Side-chain changes at the interface of a nanobody with an LpdD-like protein

The starting design is a 113-residue nanobody modelled against an LpdD-like chaperone-like domain-containing protein from Brevibacillus. Its CDR2 lies along a target strand, while CDR1 and CDR3 rest mainly on neighbouring helices.

Target sequence: MKKRPFNIEVRRQMMGDDIVYLIGGGVVHIGAVATAYWQDEQVKVELITLPGHKEDQLALECASLACEHQKCTVTAIVGIHIDQASKEEIMLAVKTAREAMHEELFGETK

Starting nanobody: QVQLQESGGGLVQAGGSLRLSCAASGNTRGLVVMGWYRQAPGKEREFVAAIVGRDQTFYADSVKGRFTISRDNAKNTVYLQMNSLKPEDTAVYYCASILWKYWGQGTQVTVSS

Folding the sequences together gives this model.
């Protein structure tokens, strides 16, 4: 297991030929869900955002990029919460999650 | 490996319009999502708009109805049409892709009252 700030982690789950990514950190929860799929020779995405959460952009981008790269339907579920986070902590958490997902898609596990 | 270059910023009076462009070059594979962000002085960078694939678009509430994102995949270019500009839209505008790994250098938009 890789050690990351705020225990940020990406978990991959197969559902048949399709993929679910669970992207969590801090107080893990569900903040946003995005499902990306191929239709008409392009990636399409459906996004569900819970009120007050900012994970929607991460979920949208993770699902869409993975769908394009893996050529299958991908759901990304994102929940990262840090109580009373400073601006520095929020920036680090977002950067860490972005790097974790990039490594998952393009690193040694690919 | 990917370079993003914004253009089209400038000074405009409130109520005016500008069209920003973001040209992508290099290894442009994986640019399925392109987005625009902006950063006003003293504020955090914030989401403005995103486009997925050819035509699926998403907007921040503060710009809905006023801004339109579009792309020309043959030219690897994304556009942001900004109408009904307000002084509050003054910021440096950035384009970004691939989990925010690639960013342009930004283009200044200044909206005078």
């Amino acid at each position: 297991m890789k050690k990351r700030p705020f225990n940020i982690e990406v978990r991959r789950q197969m559902m048949g030929d399709d993929i679910v990514y669970l992207i969590g950190g801090g107080v893990v929860h569900i903040g946003a869900v995005a499902t990306a799929y191929w239709q008409d020779e392009q990636v399409k995405v459906e996004l569900i955002t819970l009120p007050g959460h900012k994970e929607d952009q991460l979920a949208l981008e993770c699902a869409s990029l993975a769908c394009e790269h893996q050529k299958c339907t991908v759901t990304a579920i994102v929940g990262i919460h840090i109580d009373q986070a400073s601006k520095e902590e929020i920036m680090l958490a977002v950067k860490t999650a972005r790097e974790a997902m990039h490594e998952e898609l393009f690193g040694e596990t690919k | 490996q990917v370079q993003l270059q914004e253009s089209g910023g400038g000074l405009v009076q409130a109520g005016g319009s500008l069209r920003l462009s973001c040209a992508a070059s290099g290894n442009t594979r994986g640019l399925v999502v392109m987005g625009w962000y902006r950063q006003a002085p003293g504020k955090e960078r914030e989401f403005v708009a995103a486009i997925v694939g050819r035509d699926q678009t998403f907007y921040a509430d503060s710009v809905k109805g006023r801004f339109t994102i579009s792309r020309d995949n043959a030219k690897n270019t994304v556009y942001l049409q900004m109408n009904s500009l307000k002084p509050e839209d003054t910021a440096v505008y950035y384009c970004a892709s691939i989990l925010w790994k690639y960013w342009g250098q930004g283009t200044q938009v200044t909206v005078s009252s």

Residues are numbered sequentially along each chain, not by an antibody scheme. Each candidate derives from the parent sequence, the best design at that point. All structures and binding effects are computational predictions that await testing in the laboratory.

The first candidate carries L99K in CDR3. The leucine packs against target E61, C62, L65, R98, M101 and H102, and its backbone hydrogen-bonds to E61 and R98. The change is predicted to impair binding severely. No reliable pose emerges, plausibly because a charge is costly to bury between two helices.

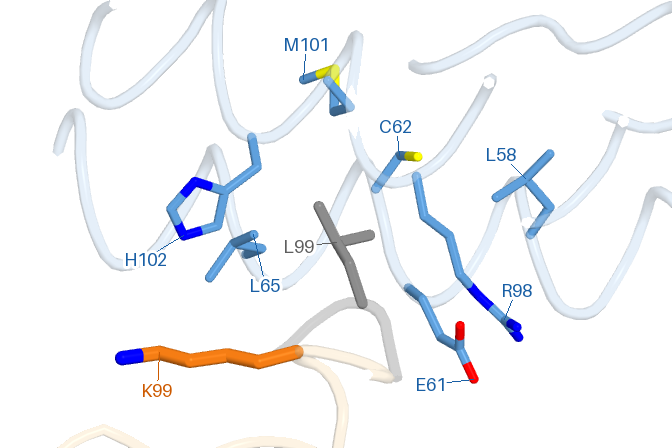
L99K is shown among target L58, E61, C62, L65, R98, M101 and H102, with the old side chain gray, the new one orange and target residues blue. Only one of the repeated predictions is pictured each time, with dashes for its possible hydrogen bonds; the discussion ignores those that don't recur across predictions.

Q56F replaces a CDR2 glutamine that touches target V45 and hydrogen-bonds to its backbone. This candidate is expected to be a much weaker binder. Its placement is uncertain, and phenylalanine's inability to form that bond is a likely cause.

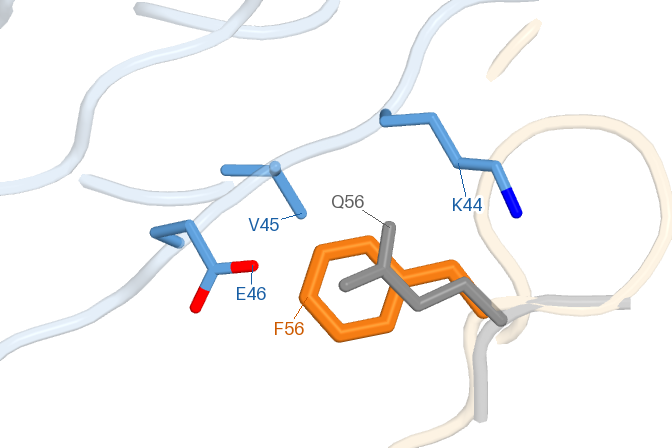
Q56F is overlaid on the parent pose beside target K44, V45 and E46.

Also in CDR2, R54N alters an arginine that hydrogen-bonds to the backbone of target D40 and meets Q42 through packing and a bond from its own backbone. Binding is predicted to weaken greatly. The complex has no dependable pose, perhaps because asparagine is too short to take over the arginine's role.

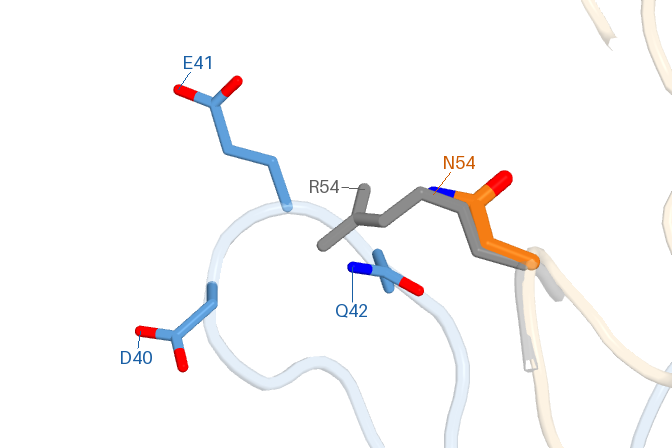
R54N appears beside target D40, E41 and Q42.

R54K exchanges the same partner of target D40 and Q42 for lysine. Predicted binding is essentially unchanged, and the parent sequence stays. Only the bond from the binder backbone to Q42 remains, suggesting that a long, positive side chain can do without the D40 bond.

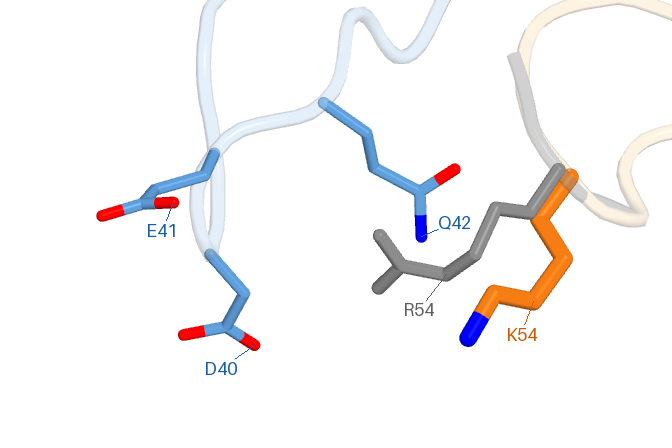
R54K is drawn with target D40, E41 and Q42.

R54D puts aspartate in the arginine's place beside target D40 and Q42. A far weaker binder is expected. No pose is well supported, and a short acid may be repelled by target D40 and E41.

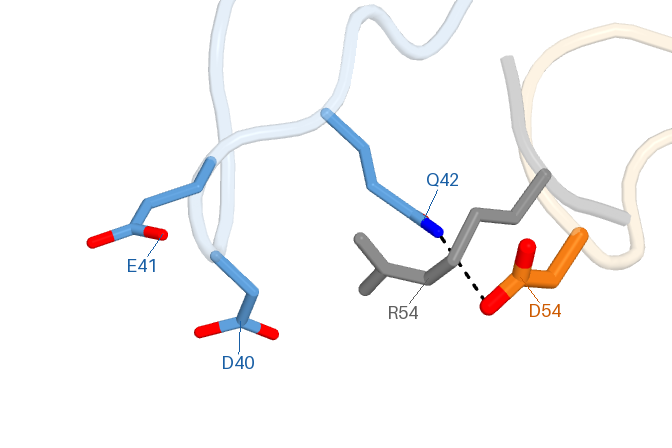
Target D40, E41 and Q42 are shown near R54D.

In CDR3, I98T changes an isoleucine whose backbone hydrogen-bonds to target E61. It is predicted to improve binding and enters the parent sequence. Threonine packs against target L65 and lacks that backbone bond. A smaller branched side chain may let the loop settle more comfortably.

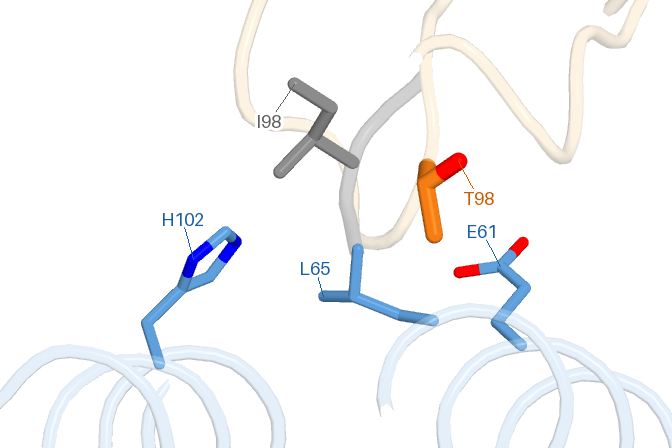
I98T is shown with target E61, L65 and H102.

On this background, R54E replaces the arginine that still contacts target D40 and Q42. The change is predicted to weaken binding. Glutamate keeps both Q42 contacts but loses the D40 bond. Since lysine loses that bond without penalty, charge is the likelier problem. Length may explain why glutamate costs less than aspartate or asparagine, although the parent sequences differ.

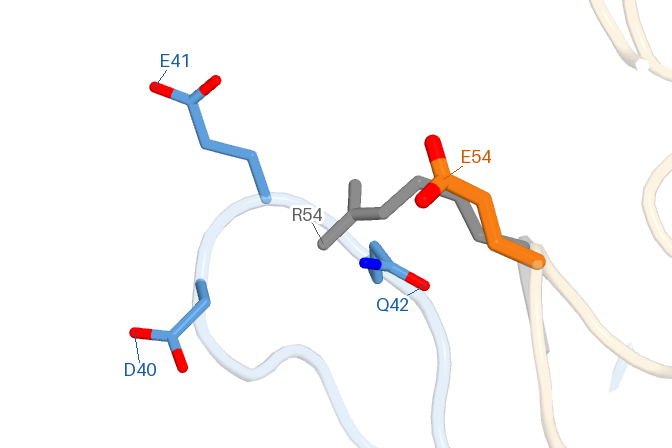
R54E sits beside target D40, E41 and Q42.

K101S shortens a CDR3 lysine that rests on target H102. The candidate is expected to be a stronger binder and becomes the parent sequence. Serine only grazes H102, while binder W100 gains contact with target M91 and binder V52 loses one with target V43. The benefit may therefore come indirectly, from how the tryptophan sits.

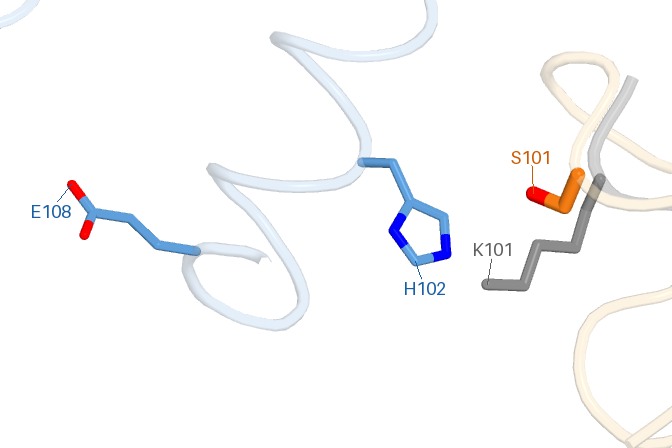
K101S appears with target H102 and E108.

V52L enlarges a CDR2 valine lying against target V45 and L60. This is predicted to impair binding sharply. Leucine touches target K44 and V45 instead, and a hydrogen bond from binder Y37 to target E61 disappears. The space between strand and helix probably suits the more compact valine.

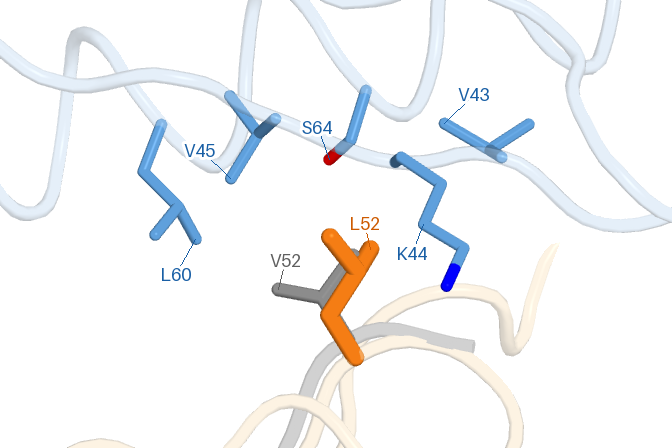
V52L is shown among target V43, K44, V45, L60 and S64.

In CDR1, V33Y replaces a valine in contact with target L60 and E61. Binding is predicted to stay about level, and the change is not kept. Tyrosine hydrogen-bonds to target Q57 and still touches E61. That gain may be offset because binder positions 33 and 52 both leave L60, and binder Y37 loses its bond to E61.

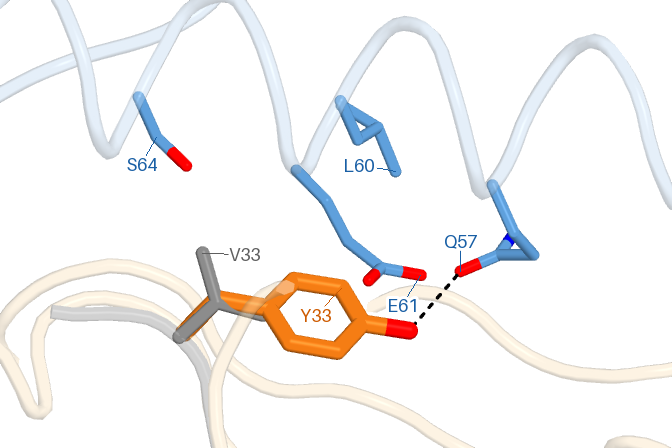
V33Y is drawn with target Q57, L60, E61 and S64.

L99Y substitutes tyrosine for the leucine lodged among target E61, C62, L65, R98, M101 and H102. The result is expected to be a much weaker binder. Tyrosine retains only E61 and L65, and binder V32, V33 and T98 each lose a helix contact. The ring seems too bulky for the site.

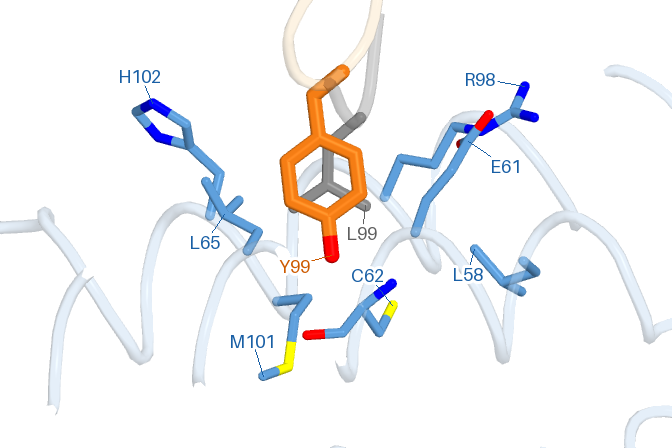
L99Y is shown among target L58, E61, C62, L65, R98, M101 and H102.

V33W/S101Q changes both the valine on target L60 and E61 and the serine that brushes target H102. Together they are predicted to strengthen binding, and both join the parent sequence. Tryptophan hydrogen-bonds to target Q57 and lies against E61, while glutamine restores packing on H102. Binder Y37 and T98 lose their E61 contacts, and binder V52 leaves L60. The new contacts presumably outweigh these losses, but neither change can be credited alone.

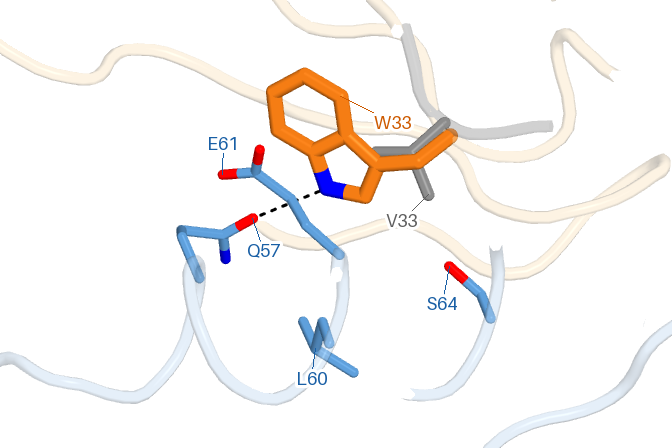
V33W appears beside target Q57, L60, E61 and S64.

Q56Y/L99Y replaces the glutamine that touches target K44 and bonds to the V45 backbone, along with the leucine between the helices. The pair is predicted to weaken binding drastically. No credible pose is found, in keeping with the earlier aromatic changes at each position, though their shares cannot be separated.

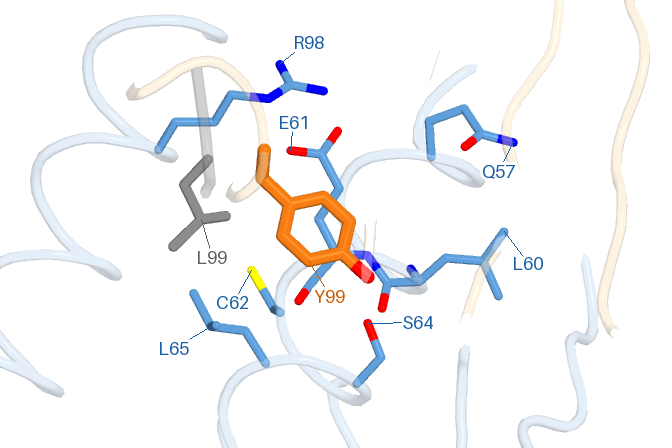
L99Y from the double variant is overlaid on the parent pose near target Q57, L60, E61, C62, S64, L65 and R98.

W100F reduces the CDR3 tryptophan that now covers target M91, V94, K95 and R98. A far weaker binder is expected. Phenylalanine holds no consistent target contact, and binder L99 loses target E61. Binder Y37, E44 and V52 gain contacts with target R98, K54 and L60, respectively, but these apparently cannot replace the broad indole surface.

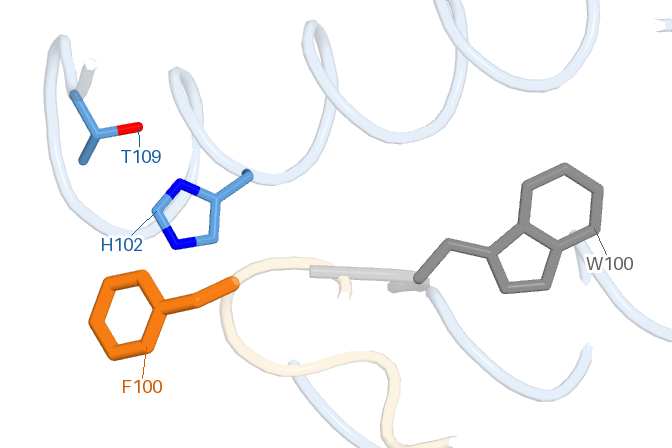
W100F is shown near target H102 and T109, with the parent binder overlaid on the new pose.

Q101T alters the glutamine resting on target H102. Little difference in binding is predicted, so glutamine is retained. Threonine scarcely reaches H102, while binder W33 gains contact with target L60, which may compensate.

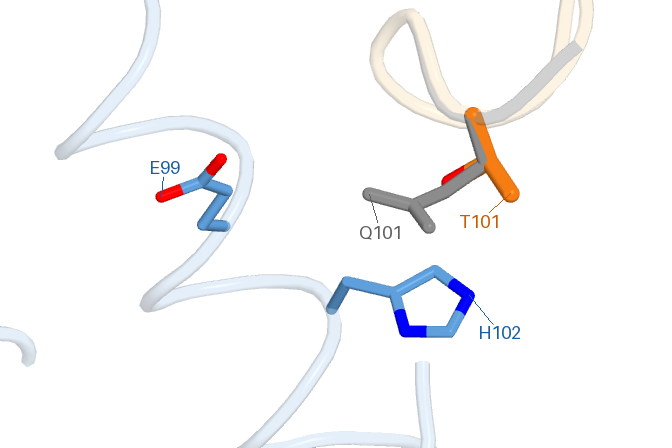
Q101T is drawn with target E99 and H102.

G30K/L99Y changes a CDR1 glycine that lightly touches target L65 and E68, together with the leucine between the helices. The combination is predicted to impair binding severely. The pose shifts, leaving lysine without a stable partner and tyrosine against target L65 and F106. Binder V32 loses target S64 and L65, and binder W33 loses its bond to target Q57, although other contacts form. L99Y could account for the decline, so the effect of G30K is unresolved.

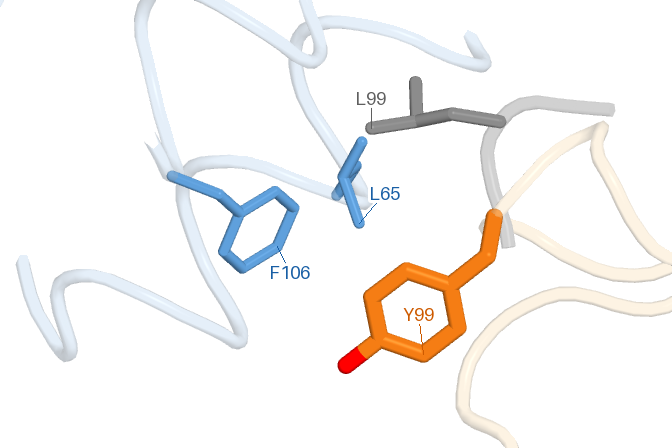
L99Y is shown with target L65 and F106, with the parent binder overlaid on the new pose.

The best design overall carries V33W/I98T/K101Q. It is expected to be a much stronger binder than the starting nanobody, and its interface is modelled with confidence.

Final nanobody: QVQLQESGGGLVQAGGSLRLSCAASGNTRGLVWMGWYRQAPGKEREFVAAIVGRDQTFYADSVKGRFTISRDNAKNTVYLQMNSLKPEDTAVYYCASTLWQYWGQGTQVTVSS

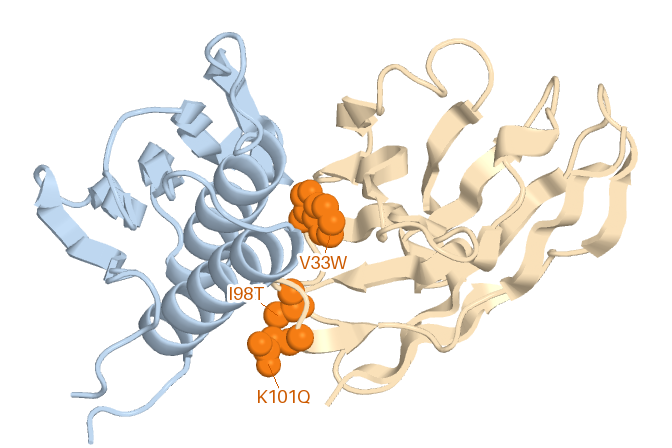
The final complex shows the target in pale blue, the binder in pale orange and the side chains that differ from the start as orange spheres.

The predictions favor a binder anchored on the target helices by two hydrophobic CDR3 side chains: leucine at 99 between the helices, and tryptophan at 100 across target M91, V94, K95 and R98. Along the strand, they favor a compact valine at binder position 52, a long positive residue at 54, and a glutamine at 56 that can bond to the target backbone. Binder V32, F47 and F58 add packing and D55 forms a salt bridge with target K44, but these positions are untested.

Modelled gains come from around the anchors, with threonine at binder position 98 and tryptophan at 33 paired with glutamine at 101, a position that accepts several neutral polar residues. The predictions argue against lysine or tyrosine at 99, a smaller ring at 100, leucine at 52, an aromatic residue at 56, and short or acidic side chains at 54.